# Mutating a minibinder against an Aeromonas Arm DNA-binding domain

The target is an Arm DNA-binding domain-containing protein from Aeromonas.

Target sequence: MPSTDITARQAKWSGKPNGDKLADEKGLFLLVNKSGKYWKLKYRHGGKEKKLALGVYPEVSLREARAKRDEARRVIAEGIDPGTIN

Starting binder: SKKELEEKKKALILGMVATAIGENDEEDLAEGLKDVGISESKAKKLAKKITKKKNIGEKKKYAIEIFKLLDKGEFEKAKELLKKILKKYAKQ

This is the structural model for those sequences.
Amino acid sequence: MPSTDITARQAKWSGKPNGDKLADEKGLFLLVNKSGKYWKLKYRHGGKEKKLALGVYPEVSLREARAKRDEARRVIAEGIDPGTIN
Amino acid sequence: SKKELEEKKKALILGMVATAIGENDEEDLAEGLKDVGISESKAKKLAKKITKKKNIGEKKKYAIEIFKLLDKGEFEKAKELLKKILKKYAKQ
């Protein structure tokens, strides 16, 4: 079920050691844990499931996270290796 | 443009490492360190050292600060801050 700004704001950590995941669309989810709420993008590359970090809620809103997700998906679709910081 | 795409790729990788530190997640941190070019064995050792200490609130604040720098396009400052954070927690 897609997230809403209200759902993201009201989300509270249930106490699960690995955190709670509130899914949005196209691989975006909000990870809720003891330290905070973190926007993540789940995607596949080279047959392997990977995760990217898009920001920290509420400093990054749901709207901004979705925009970052779309941009990240475009970069990943170009087949660019995550690479090094060279 | 191609230059903008490469900068966004670098920013995504830095953000991933910063978030893994803030989450205090050993496995994600080891993966992020490998993505920035650190060998697998060194990345695993470093991730274990960094995540041993609590200071979770402090680590979260660093993650927020790095993302703020990345959003401003200040990639070099974000990179230097991340290096400082990694060095700080690796010595503990």

Every structure and binding change described here is a computational prediction, not an experimental observation.

## Design 1: E6K/G22V

For this binder, E6K/G22V is predicted to hinder binding. Both mutations sit in helix 1, one reversing a charge and the other adding bulk. Neither the start nor the variant docks convincingly, so contacts cannot explain the drop. The starting sequence remains the current lead.

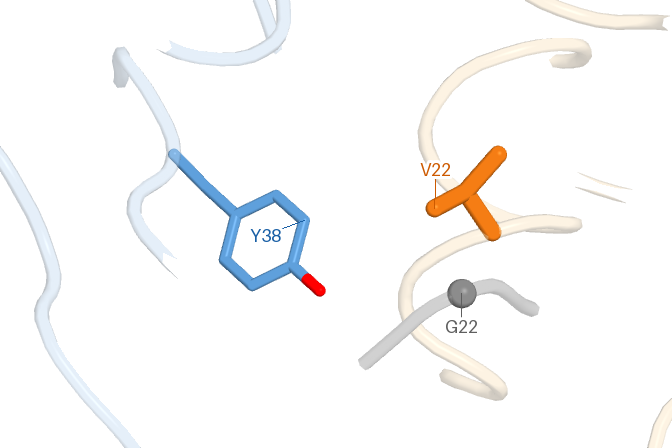
G22V near target Y38, with the old side chain in gray, the new one in orange and target residues in blue. These views use one predicted model apiece and draw its polar contacts as dashes; some don't hold up in repeat predictions, and the text doesn't count them.

## Design 2: L14I

Basically, L14I pushes predicted binding nowhere. This swap between hydrophobic isomers in helix 1 leaves the binder without a reliable pose, and it is not kept.

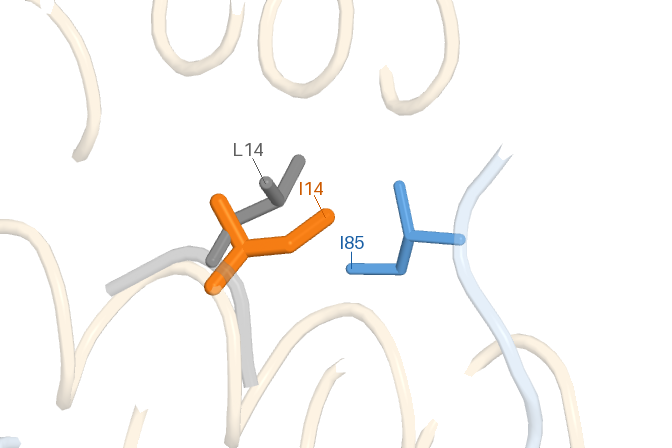
L14I near target I85.

## Design 3: T19Q

With T19Q, the binder may well bind far more avidly, according to the model. A defined pose now emerges. From helix 1, Q19 rests against target Y38, A53 and G55 and hydrogen bonds to the backbone of W39 and G55. Glutamine reaches farther than threonine and is more comfortable in a helix, and its amide probably suits the backbone groups of these target strands. This becomes the current lead.

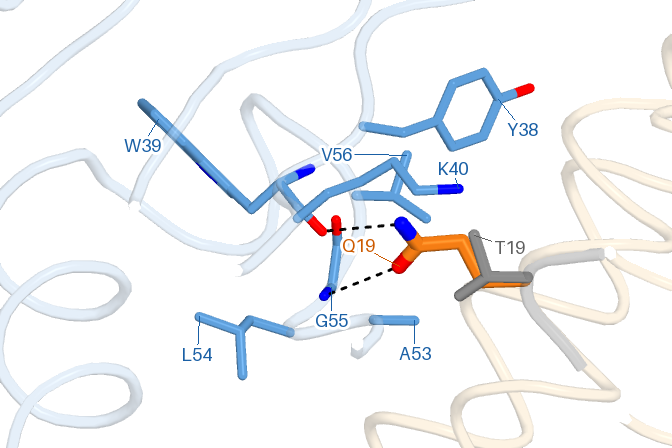
T19Q among target Y38, W39, A53 and G55.

## Design 4: Q19V/D28W

Q19V/D28W vs. the current lead: much weaker predicted binding. The pose becomes uncertain again. Valine cannot make Q19's side-chain hydrogen bonds, and tryptophan cannot replace the salt bridges from D28, in helix 2, to target K40 and K51. Either loss could be responsible, and the pair is dropped.

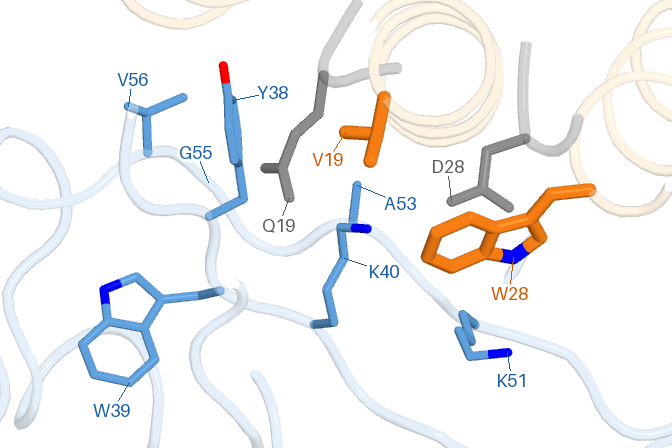
Q19V/D28W with target Y38, W39, K40, K51 and G55.

## Design 5: K9L

Set against the current lead, the K9L variant is predicted to bind far worse. K9, in helix 1, lies along target I80, P82 and T84 and hydrogen bonds to the T84 backbone. With leucine, no dependable pose remains. That bond to the target's terminal loop may matter at this stage, though the cause is uncertain. K9 stays.

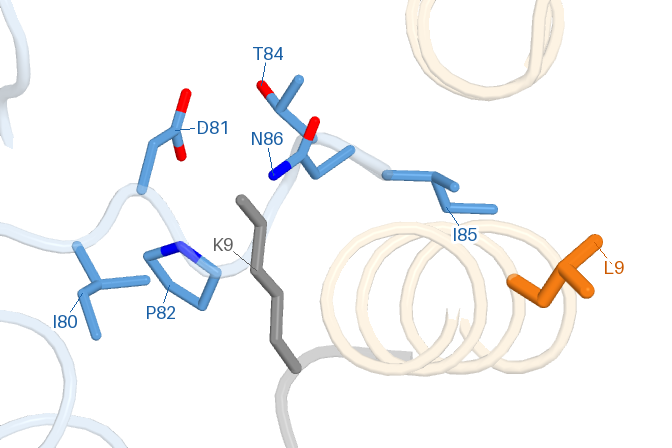
K9L laid onto the earlier design's pose, beside target I80, P82 and T84.

## Design 6: K60R/D71P

Once K60R/D71P is in the sequence, affinity is expected to be much lower. In helix 4, K60 touches target V56 and hydrogen bonds to the S35 backbone, while D71 pairs with target K68. The variant has no clear pose. Proline removes a charge and can disrupt a helix, making it a plausible culprit, but arginine's share is unknown. Neither is kept.

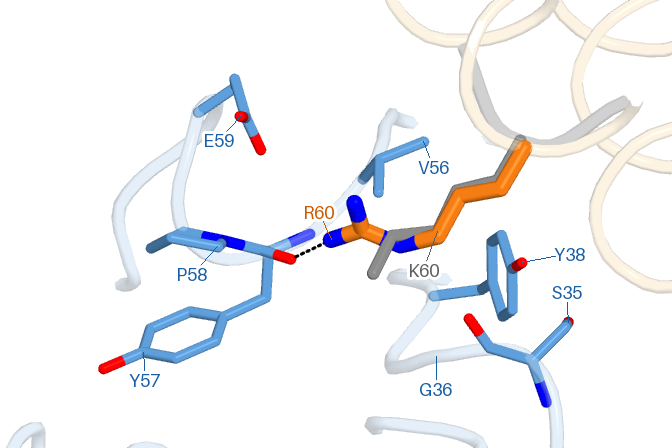
K60R near target S35 and V56.

## Design 7: D35N/I56L

For this binder, D35N/I56L greatly helps predicted binding. In helix 2, D35 lay against target G83 and T84, with a backbone-to-backbone hydrogen bond to I85. N35 instead hydrogen bonds to the G83 backbone, and a neutral amide may suit that loop better than an acid. In helix 4, position 56 moves its contact from target S35 to K34.

Elsewhere, binder L12 gains contact with target P82, while binder K9 and V36 lose touch with target T84 and I85, respectively. The credit cannot be divided, and both mutations enter the current lead.

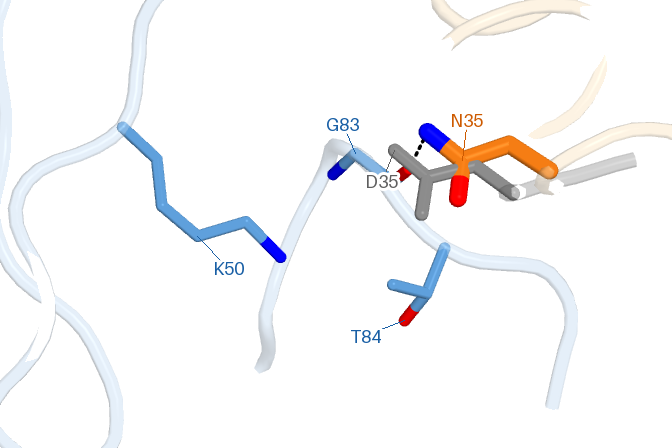
D35N beside target G83 and T84.

## Design 8: I13L/F67Y

Basically, I13L/F67Y pushes predicted binding sharply downward. I13, in helix 1, covers target G83, T84 and I85, and F67, in helix 4, lies on target A53, L54 and G55. Neither replacement holds a steady contact. The pose shifts, costing binder L5, K8 and K9 their contacts with target V75, E71 and I80, respectively. Different branching or an extra hydroxyl may spoil a close fit, but neither is tested alone. The pair is discarded.

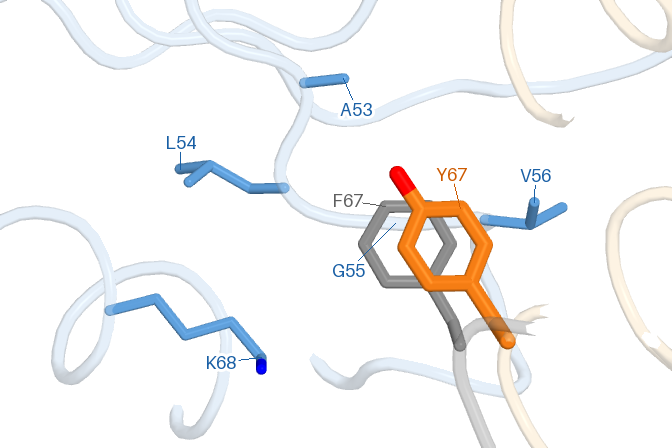
F67Y near target A53, L54 and G55.

## Design 9: L5V

With L5V, the binder may well bind just as before, by the model's estimate. Early in helix 1, L5 contacts target V75 and I80, whereas the shorter valine only grazes E78 and I80. This hydrophobic contact seems to contribute little. The current lead keeps L5.

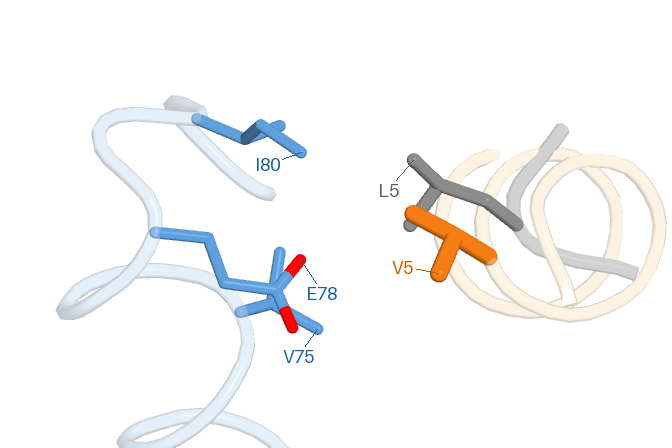
L5V with target V75, E78 and I80.

## Design 10: L56T

L56T vs. the current lead: weaker predicted binding. Leucine leans on target K34, while threonine merely brushes S35. Lysine has a long hydrocarbon stem, which a larger nonpolar neighbor probably covers better. L56 stays.

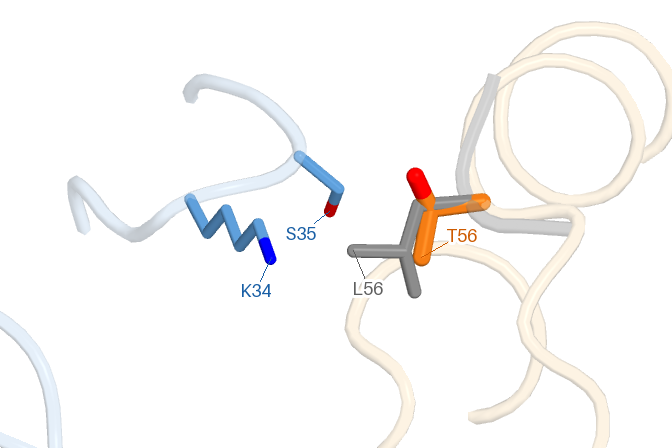
L56T beside target K34 and S35.

## Design 11: D71A

Set against the current lead, the D71A variant proves far inferior in predicted binding. The salt bridge to target K68 disappears, and alanine finds no lasting partner. Because alanine is at home in helices, this single mutation points to the charge pair itself as important. D71 is retained.

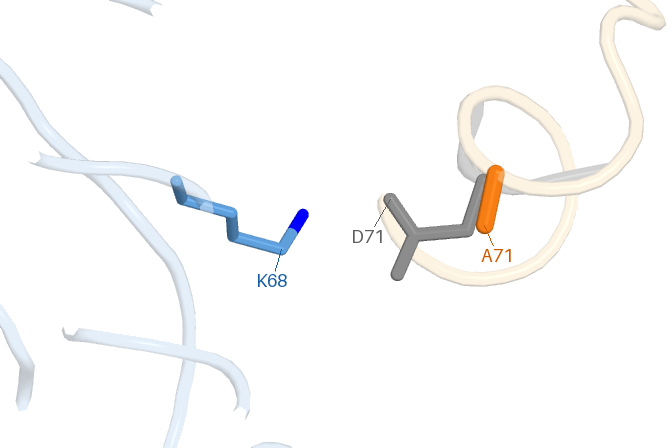
D71A opposite target K68.

## Design 12: Q19M

Once Q19M is in the sequence, computed affinity is much lower. Methionine still touches target Y38, A53 and G55, but the hydrogen bonds to W39 and G55 are gone. Binder E23 and L56 also lose contact with target L31 and K34, respectively. A long nonpolar side chain may crowd those backbone groups without satisfying them. Q19 stays.

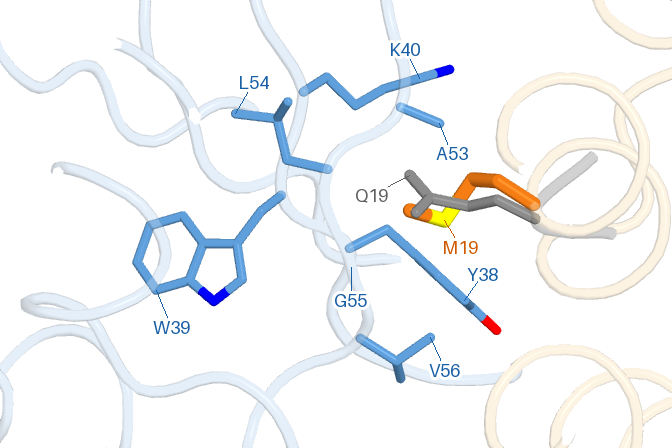
Q19M among target Y38, W39, A53 and G55.

## Design 13: M16N

For this binder, M16N helps predicted binding. In helix 1, M16 touches target G83, whereas N16 hydrogen bonds to the backbone of target A53. A short amide that engages this strand appears more useful than a hydrophobic contact with the loop. The variant becomes the current lead.

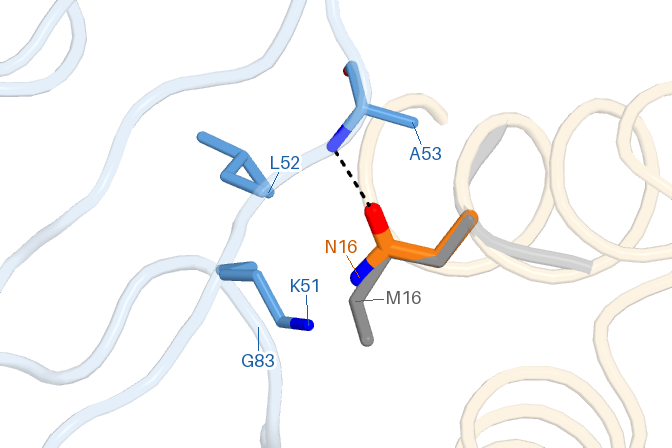
M16N with target A53 and G83.

## Design 14: K9L/Q19N

Basically, K9L/Q19N pushes predicted binding downward. L9 keeps lysine's contact with target I80 and adds P82. N19, one carbon shorter than glutamine, still touches target Y38 and A53 and bonds to the W39 backbone, but loses G55 entirely. That could matter, yet K9L was harmful alone in an earlier lead, so the blame is unresolved. Neither is kept.

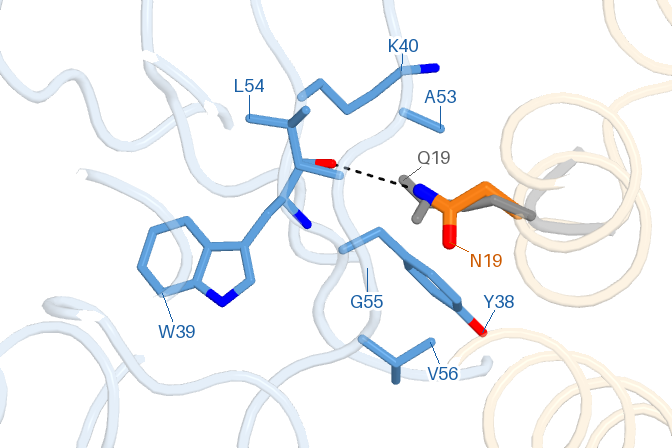
Q19N among target Y38, W39, A53 and G55.

## Design 15: Q19S

With Q19S, the binder may well bind about as avidly as before, the model suggests. Serine makes neither of glutamine's hydrogen bonds and only skims target Y38, K40 and A53, while binder F67 gains contact with target V56. Those bonds are therefore not indispensable in this background. A small polar residue may avoid the crowding suspected for methionine, though the contacts do not fully explain the tie. The current lead keeps Q19.

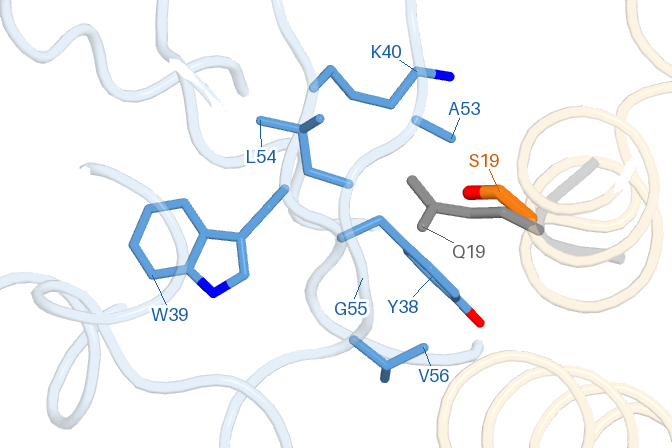
Q19S near target Y38, K40 and A53.

## Design 16: K9R/D28E

K9R/D28E vs. the current lead: equivalent predicted binding. R9 extends beyond target I80 to I85 and N86 and hydrogen bonds to the T84 and I85 backbone. E28 keeps the salt bridge to target K40 but loses the one to K51. The effects may cancel, or both may be small. The pair is not adopted.

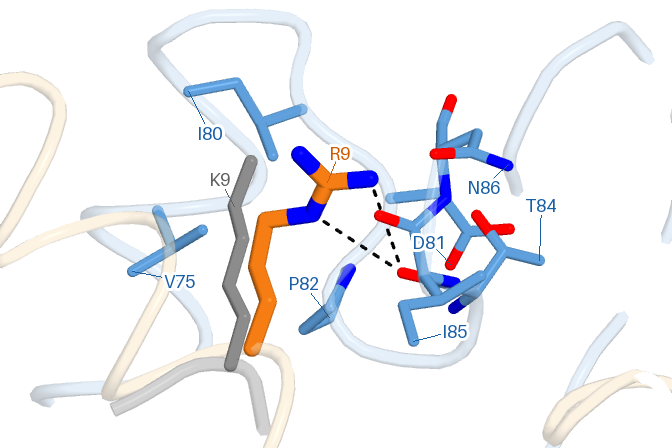
K9R along target I80, T84, I85 and N86.

## Design 17: K9P

Set against the current lead, the K9P variant is indistinguishable in predicted binding. Proline touches target I80, as lysine does. Position 9 apparently needs neither a charge nor a side-chain hydrogen bond in this background, which leaves leucine's earlier penalty without a simple explanation. K9 stays.

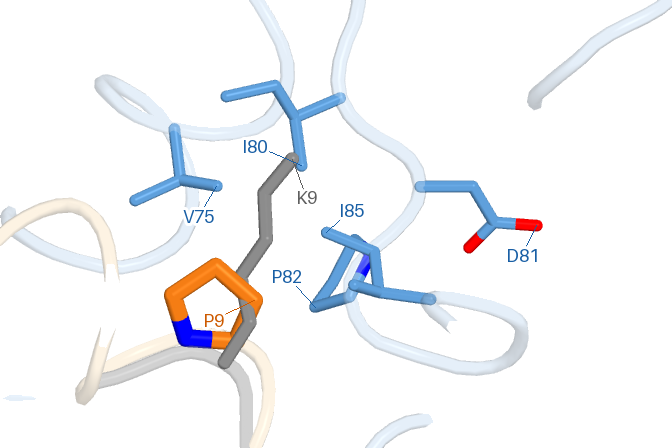
K9P beside target I80.

## Design 18: L12Y/I13T

Once L12Y/I13T is in the sequence, affinity is expected to be higher. In helix 1, Y12 keeps leucine's contacts with target L52 and P82 and also reaches A72. T13 covers target G83, T84 and I85, as isoleucine did. The ring may fill its hydrophobic site more fully while threonine preserves isoleucine's branching near the backbone, but their effects are not separated. Both join the current lead.

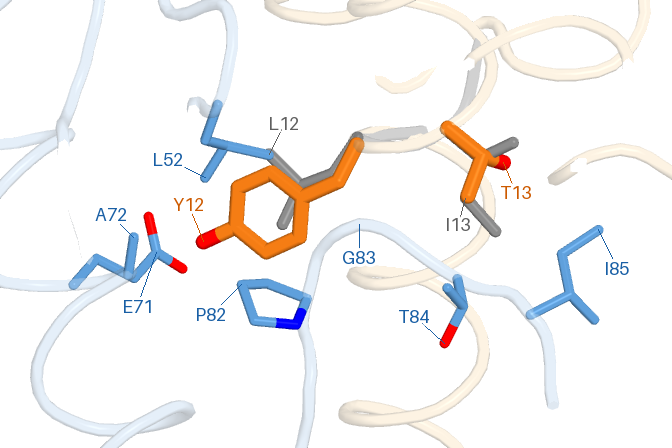
L12Y/I13T with target L52, A72, P82, G83, T84 and I85.

## Design 19: L5M

For this binder, L5M is predicted to be binding-neutral. Methionine meets target V75 and I80 just as leucine does. As with valine, the exact hydrophobic shape seems to matter little here, and L5 stays.

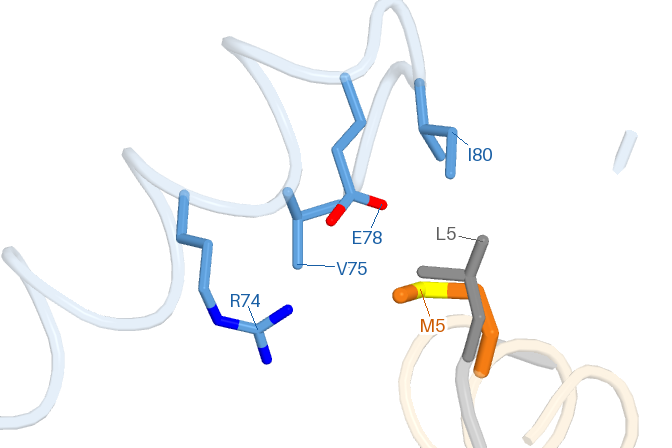
L5M beside target V75 and I80.

## What this target wants from a binder

The best design overall is design 18, carrying L12Y/I13T/M16N/T19Q/D35N/I56L. It has a confidently modelled interface and is predicted to bind far better than the start.

Final binder: SKKELEEKKKAYTLGNVAQAIGENDEEDLAEGLKNVGISESKAKKLAKKITKKKNLGEKKKYAIEIFKLLDKGEFEKAKELLKKILKKYAKQ

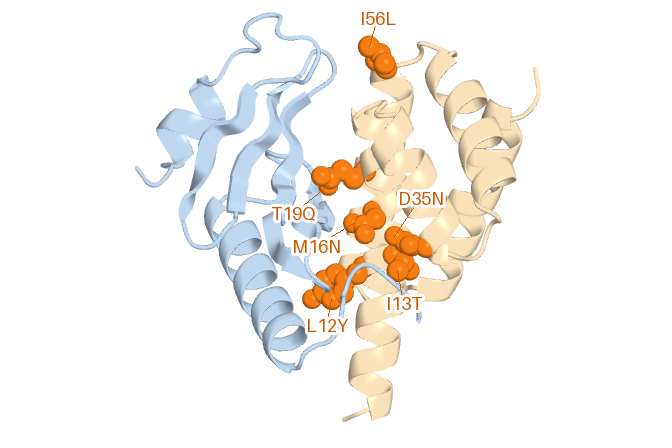
The final complex, with the target in pale blue, the binder in pale orange and side chains that differ from the start as orange spheres.

The predictions favor amides facing the target's backbone. Binder Q19 bonds to target W39 and G55, and N16 to A53, and each helps as a single mutation. N35 bonds to target G83, though its gain is shared with L56. At position 19, serine is tolerated in a later lead, while methionine and the original threonine fare much worse than glutamine.

They also favor well-fitted packing: binder Y12 against target L52, A72 and P82, T13 on the G83 to I85 loop, L56 on K34, and F67 over A53 to G55. Of these, only position 56 is tested alone, where leucine beats threonine.

Charges complete the modelled interface. The best supported is an acid at binder position 71 facing target K68. Binder E23 and D28 also pair with target K40, D28 with K51, and binder K8 with target E71. Position 5 accepts several hydrophobic residues, and position 9 tolerates proline in a later lead.

The predictions argue against removing D71's charge, putting a nonpolar residue at 19, placing leucine at 9 or threonine at 56, and combining I13L with F67Y.